# Designing a minibinder for a four helix bundle protein

The target is a four helix bundle protein from Candidatus Magasanikbacteria.

Target sequence: MGDKIYHSFTDLEVWQLAHELRLKVYLLSKYLPKFISNQITRSSASIGANIAEGYGRFHFQENIQYCRQARGSLEETKDHLLFIKDAQMINKISSIDHLIKICELLLPKLNGYISYLKHQKNN

Starting binder: VVRYRRLDDLPPAARRRIRRLFRRARRARAAGDTDRSIELLDRFVDELLRHIPDAEPELLEFEAE

This is the structural model for those sequences.
């Protein structure tokens, strides 16, 4: 771990999980039909992008709103993964289940981060 | 500001491990073993992020040759 990152959104566990999901989806997308590949690549990239954008905001309420958008993109990404699994677009089900598991781990952590921000805003 | 690092900037042992994972994934894909290829790419991402936490998706295409 480098010492060059002082206090950045890349230190946030929610961003780190979102970034892992984004890269794994990106590589998986090369095995998918274009229509779903484009949709899931866009939705998964939006999770971390919204977390990062909110982190840069001065006001907690703005940060919270971006995190809510990230949560929406996370649920959209999970919906795409369930469709990919149910439509049997990939032979290895465990690879899809792994990504769904990341989504399921990320959701409560993102909700916890939003709750933390709400408490900071009220003070 | 966090600076993006290329694979060539890593210690030689880490660079070799990461490149080997990608090469094995490409070989598995060429052999038609899609499941093995995806498994190896998952491990490749895990190892890459351990060393370059903010690696951009474009790096996955370029650094893999």
């Amino acid at each position: 771990m480098g010492d060059k990152i002082y206090h950045s959104f890349t230190d946030l566990e929610v961003w780190q999980l979102a970034h892992e999901l984004r890269l794994k989806v990106y590589l998986l997308s090369k095995y998918l039909p274009k229509f779903i590949s484009n949709q899931i690549t866009r939705s998964s990239a939006s999770i971390g992008a919204n977390i990062a954008e909110g982190y840069g905001r001065f006001h907690f309420q703005e940060n919270i709103q971006y995190c809510r958008q990230a949560r929406g993109s996370l649920e959209e990404t999970k919906d795409h993964l369930l469709f990919i699994k149910d439509a049997q677009m990939i032979n290895k089900i465990s690879s899809i289940d792994h990504l769904i598991k990341i989504c399921e781990l990320l959701l409560p952590k993102l909700n916890g981060y939003i709750s933390y921000l709400k408490h900071q805003k009220n003070n | 500001v966090v600076r993006y690092r290329r694979l060539d900037d890593l210690p030689p042992a880490a660079r070799r491990r990461i490149r080997r994972l990608f090469r094995r994934a490409r070989r598995a894909r060429a052999a038609g073993d899609t499941d093995r290829s995806i498994e190896l790419l998952d491990r490749f991402v895990d190892e890459l992020l351990r060393h370059i936490p903010d690696a951009e998706p474009e790096l996955l295409e370029f650094e893999a040759e």

All structures and binding outcomes here are predictions from modeled complexes, not measurements.

## Round 1. What does V45T/A55H/E56D/P57M do to the starting binder?

Result: Computed binding goes down. Neither the start nor this variant, altered in helices 2 and 3, can be placed reliably on the target, so contacts cannot explain the drop.

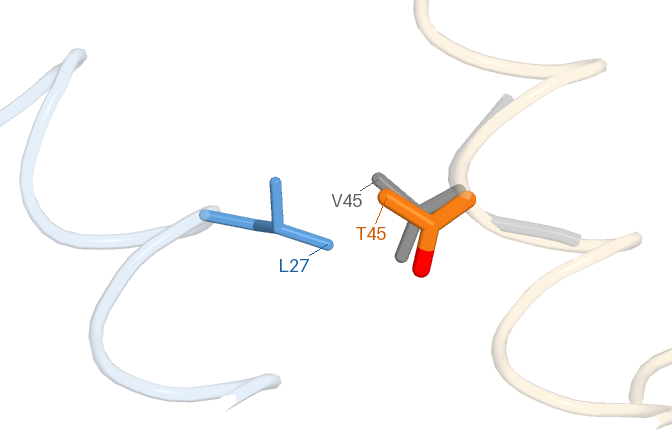
V45T near target Leu27, with the old binder laid onto the new pose (old side chain gray, new one orange, target residues blue). Dashes in these pictures mark polar contacts in a single prediction; only those that persist from model to model count as bonds in the text.

## Round 2. How does D42S/P57G/L60I/E61F fare?

Result: It scores below the start in the prediction. With serine at binder position 42 in helix 2 and three changes in helix 3, the placement remains uncertain. The start is kept.

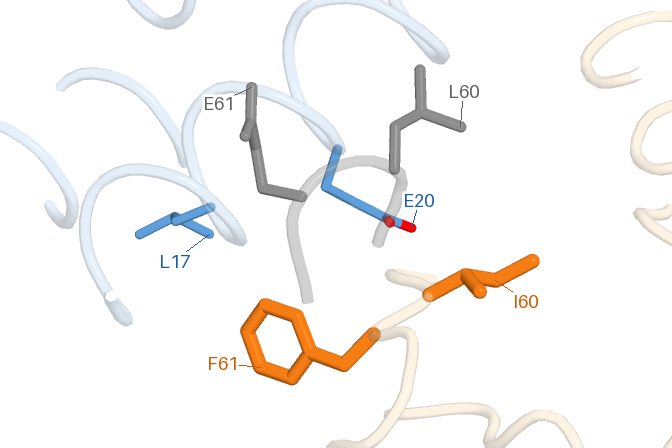
E61F and L60I near target Leu17 and Glu20, with the old binder laid onto the new pose.

## Round 3. What about E39D/D42H/A55M/P57W?

Result: The calculation disfavors it. Despite bulkier side chains at binder positions 42, 55 and 57, no dependable interface emerges, and the start remains the best design so far.

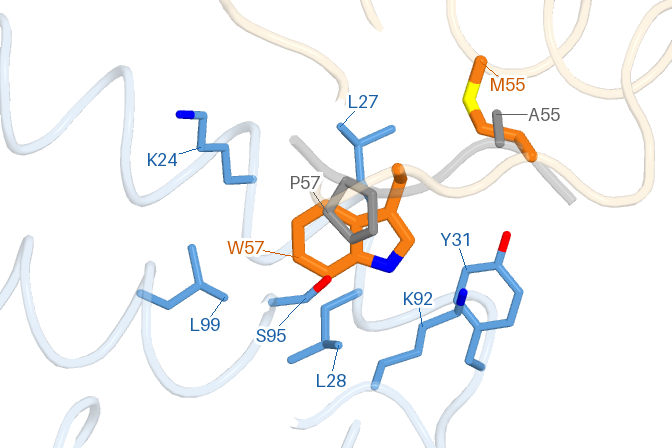
P57W and A55M near target Leu27, Leu28 and Tyr31, with the old binder laid onto the new pose.

## Round 4. What happens with R3N/E39D/D42F?

Result: These substitutions are predicted to strengthen binding greatly, and all are carried forward. The binder now has a defined pose, with its Phe42 in helix 2 resting against target Lys24, Ser95, His98 and Leu99. Binder Asp39 only grazes target Lys92, and the loop residue Asn3 has no lasting contact.

Phe42 is the likeliest contributor, though it is not tested alone. Its ring can cover a leucine and the carbon stretch of a lysine, where aspartate would be costly to bury.

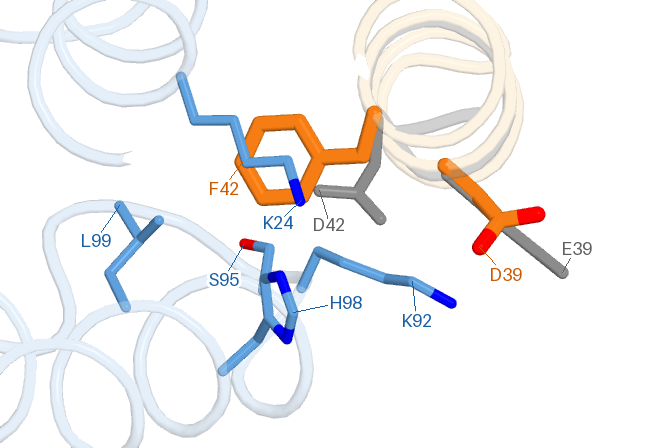
D42F and E39D with target Lys24, Lys92, Ser95, His98 and Leu99.

## Round 5. What is the effect of D9G/F42K/V45A/E61D?

Result: Computed binding falls sharply, and the pose becomes unreliable. The binder gives up the Phe42 ring, the Val45 side chain that lay against target Leu23 and Lys24, and the Glu61 that hydrogen-bonded to target Tyr26. Placing lysine beside target Lys24 may add repulsion, but the effects cannot be separated.

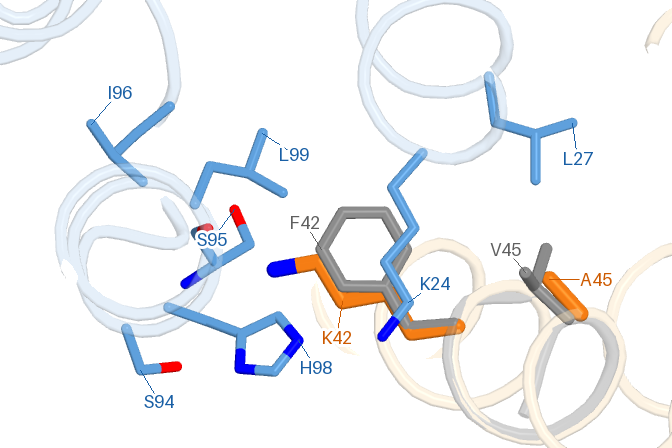
F42K and V45A near target Lys24, His98 and Leu99, with the variant laid onto the earlier pose.

## Round 6. How does L49K compare?

Result: It is predicted to weaken binding. In helix 2, binder Leu49 touches target Glu20 and Leu23. Lysine forms a salt bridge with Glu20 but leaves Leu23, and binder Arg29 loses target Tyr31. An exposed charge pair apparently does not repay the lost nonpolar contact, so leucine stays.

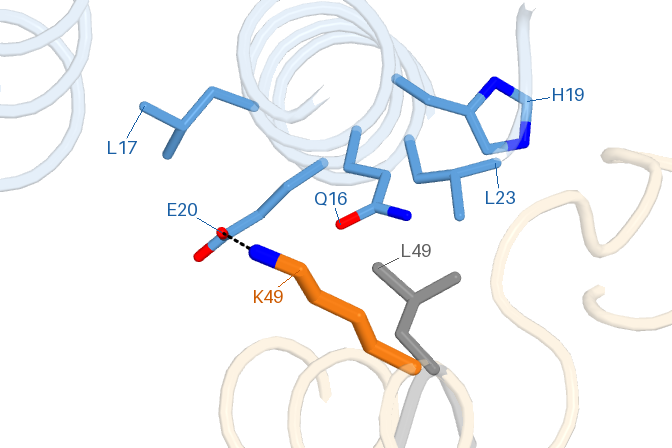
L49K with target His19, Glu20 and Leu23.

## Round 7. What comes of S37M/F42N/P57W?

Result: This variant is expected to be a much weaker binder, and its placement is uncertain. Methionine cannot replace the hydrogen bond from binder Ser37 to target Tyr31, and asparagine lacks the nonpolar face of Phe42. Tryptophan also adds bulk where binder Pro57 only brushed target Leu23. Any of these could contribute.

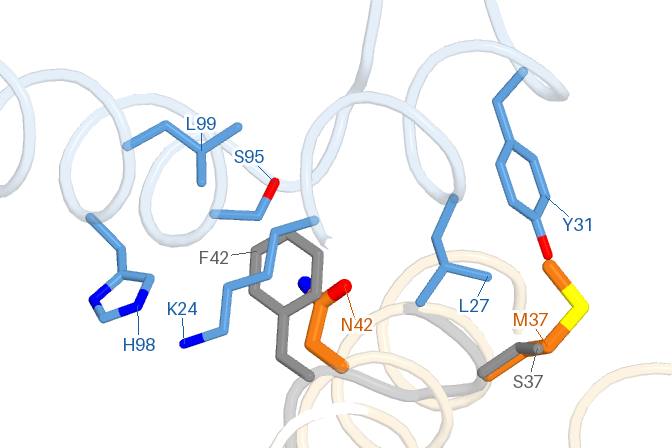
F42N and S37M near target Lys24, Tyr31 and Leu99, with the variant laid onto the earlier pose.

## Round 8. What does D54Y/P57Y/F62D change?

Result: The calculation strongly disfavors it. In the binder's loop, Tyr54 keeps the aspartate's contacts with target Thr10 and Trp15 and adds Gln16. Binder Tyr57 skims target His19, while position 62 stays off the interface.

The pose shifts, however. Binder Ala55 loses its backbone hydrogen bond to target His19, binder Glu61 its bond to target Tyr26, and binder Leu60 its contact with target Leu27. The new rings may be displacing helix 3.

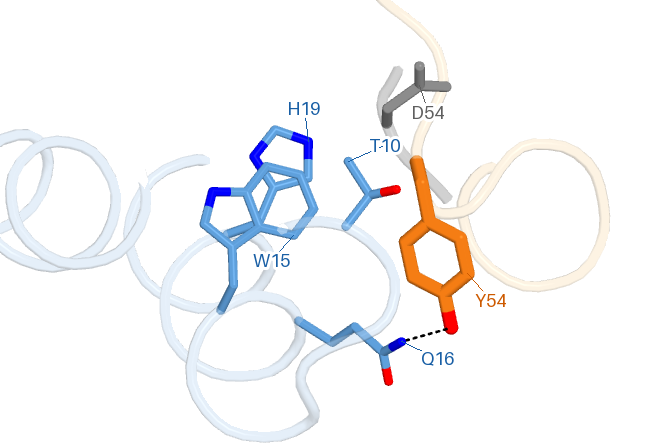
D54Y with target Thr10, Trp15, Gln16 and His19.

## Round 9. How does R29Y/I38F/L60K perform?

Result: Its predicted binding scores far below the best design so far, and no trustworthy pose remains. Binder Arg29 in helix 1 had leaned on target Tyr31, binder Ile38 on target Leu28 and Tyr31, and binder Leu60 on target Leu23, Tyr26 and Leu27. The rings may crowd Tyr31, and lysine probably suits the leucine-rich surface poorly.

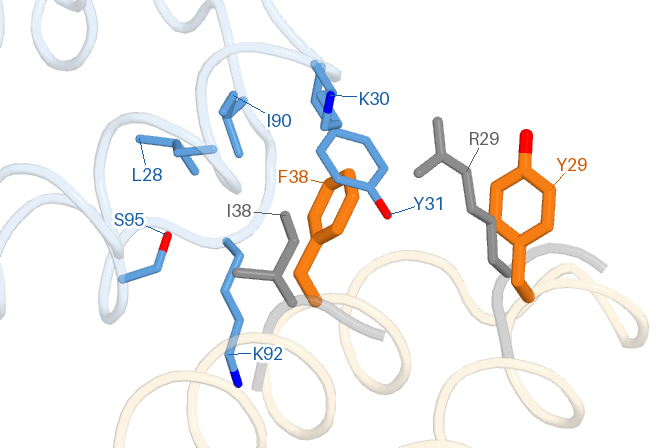
I38F and R29Y near target Leu28, Lys30 and Tyr31, with the variant laid onto the earlier pose.

## Round 10. What about D35E/F42L/E61A?

Result: Computed binding goes down. Binder Leu42 still meets target Lys24 and Ser95 but misses His98 and Leu99, suggesting that nonpolar character alone is not enough. Binder Ala61 cannot hydrogen-bond to target Tyr26, and binder Glu35 trades a bond to the backbone of target Lys92 for contact with Asn91. Elsewhere, binder Pro57 settles against target Leu23 and binder Arg29 leaves target Tyr31.

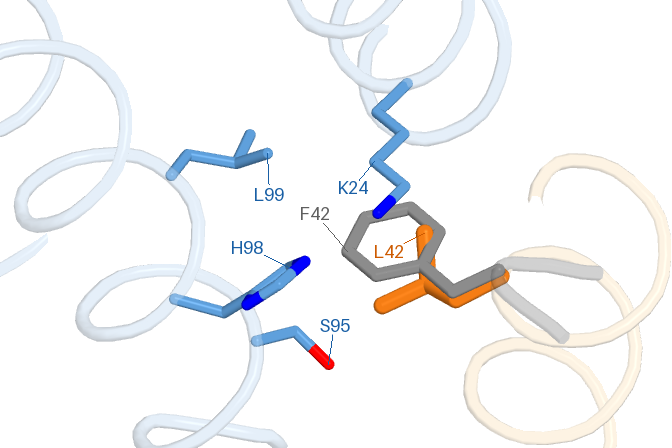
F42L with target Lys24, Ser95, His98 and Leu99.

## Round 11. What does D54F do?

Result: It is expected to be a weaker binder. Phe54 touches target Thr10 and Trp15, just as aspartate does, and binder Glu61 even gains contact with target Tyr26. The contacts do not explain the decline. Aspartate may suit the binder's loop better than either aromatic residue tried, and it stays.

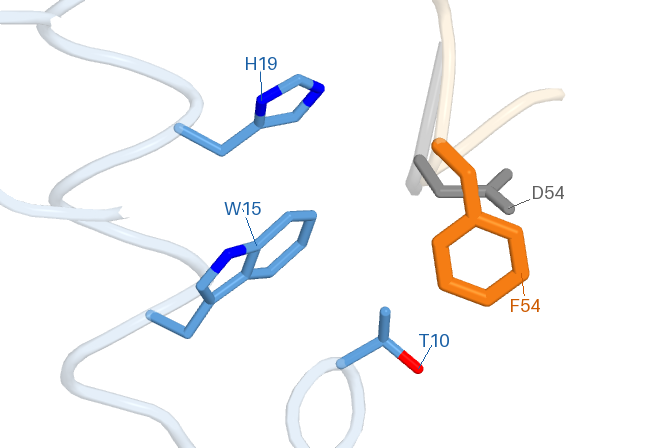
D54F with target Thr10, Trp15 and His19.

## Round 12. What does D35E do alone?

Result: Predicted binding is essentially unchanged, so Asp35 is retained. The longer acid in helix 2 loses the hydrogen bond to the backbone of target Lys92, but touches both Lys92 and Asn91. This points to positions 42 or 61 as the source of the drop in round 10.

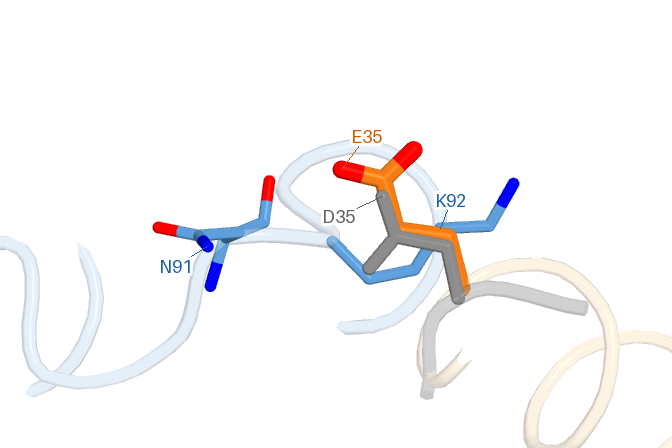
D35E with target Asn91 and Lys92.

## Round 13. What is the effect of L41A?

Result: The calculation favors it, and it joins the best design so far. In helix 2, Ala41 touches target Leu27 as leucine did. Contacts also appear between binder Arg29 and target Lys30, binder Ile38 and target Lys92, and binder Pro57 and target Leu23. The smaller side chain probably lets the two surfaces sit closer.

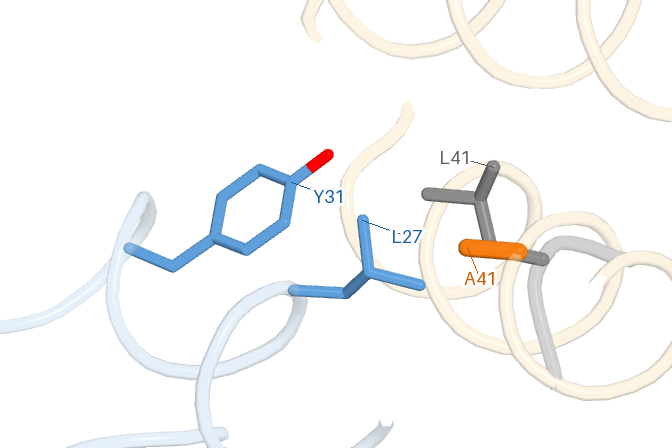
L41A with target Leu27 and Tyr31.

## Round 14. How does L7Y/D35E/R50Q/E61R fare?

Result: Computed binding rises greatly, and all four substitutions are kept. Binder Tyr7 and Gln50 stay clear of the target, and Glu35 touches target Lys92 as aspartate did. Binder Arg61 has no lasting contact, giving up the glutamate's hydrogen bond to target Tyr26 and salt bridge with Lys30.

Helix 3 now engages differently. Binder Glu56 forms a salt bridge with target Arg22, and both Glu56 and binder Leu59 meet target Leu23. Binder Asp54, Pro57 and Leu60 lose target Thr10, Leu23 and Leu27, respectively. This rearrangement may explain the gain, but no single substitution can be credited.

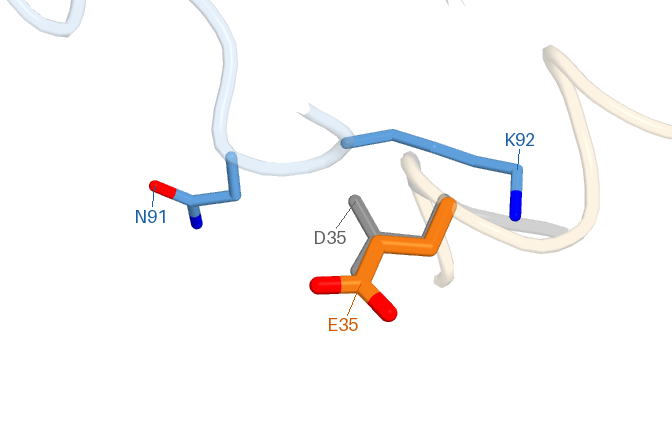
D35E with target Asn91 and Lys92.

## Round 15. What happens with E35M/D46N/L60Y/E63I?

Result: The set is predicted to weaken binding severely, and the pose is no longer dependable. It removes three binder acids that faced target lysines: Glu35 touched Lys92, Asp46 formed a salt bridge with Lys24, and Glu63 formed one with Lys30. Losing these opposite charges plausibly outweighs any relief of repulsion between binder Asp46 and target Glu20. Tyrosine also enlarges binder position 60, which only grazed target Tyr26.

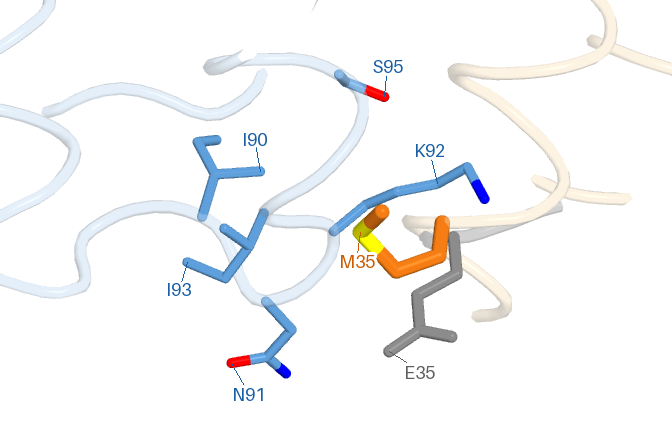
E35M near target Asn91 and Lys92, with the variant laid onto the earlier pose.

## Round 16. How does E63D compare?

Result: The calculation strongly disfavors it. In helix 3, binder Glu63 lies against target Tyr26 and forms a salt bridge with Lys30. Aspartate has the same charge but is one carbon shorter, and it scarcely reaches Lys30. Binder Glu56 also loses target Arg22 and Leu23, while binder Asp54 and Pro57 regain target Thr10 and Leu23. Glutamate's reach seems to hold helix 3 in its favored position.

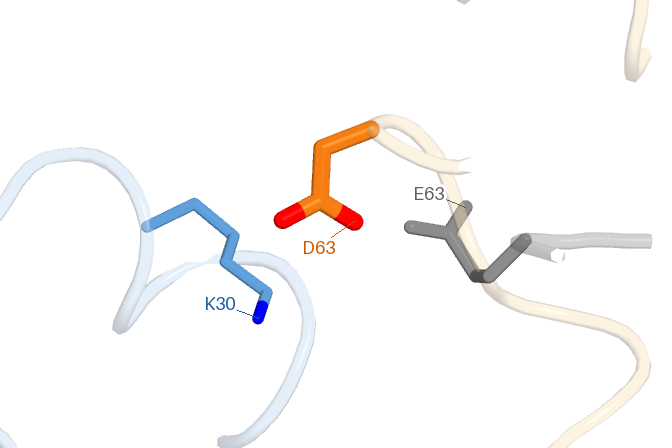
E63D near target Lys30, with the old binder laid onto the new pose.

## What does this target want from a binder?

The best design overall comes from round 14 and carries R3N/L7Y/D35E/E39D/L41A/D42F/R50Q/E61R. It is confidently placed and expected to bind far more strongly than the start.

Final binder: VVNYRRYDDLPPAARRRIRRLFRRARRARAAGDTERSIDLAFRFVDELLQHIPDAEPELLRFEAE

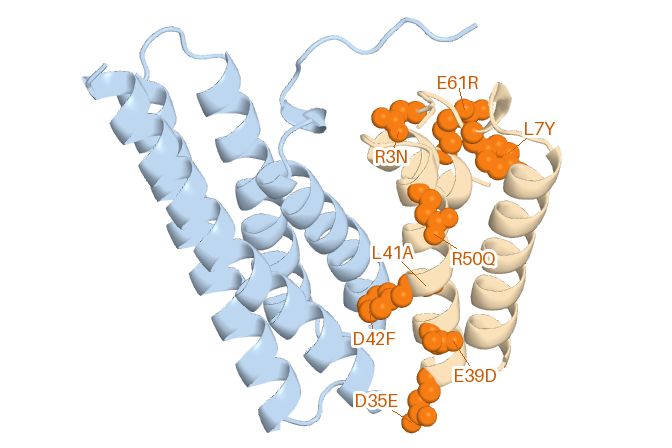
The final complex, with the target pale blue, the binder pale orange and side chains that differ from the start as orange spheres.

The predictions favor nonpolar cover for target Leu23, Leu27 and Leu28, supplied by binder Ile38, Val45, Leu49, Leu59 and a small residue at 41. They also favor phenylalanine at binder position 42, spanning target Lys24, Ser95, His98 and Leu99, although that position is never varied alone.

Around this core, the favored design sets acids against the target's positive charges: Asp46 at Lys24, Glu56 at Arg22, a full-length Glu63 at Lys30, and either acid at binder position 35 beside Lys92. Binder Ser37 and the Ala55 backbone add hydrogen bonds to target Tyr31 and His19.

The calculations argue against lysine at binder position 49, aromatic rings at 54 and a shorter acid at 63. Less certainly, they also discourage smaller or polar replacements for Phe42 and removing several of the acids together.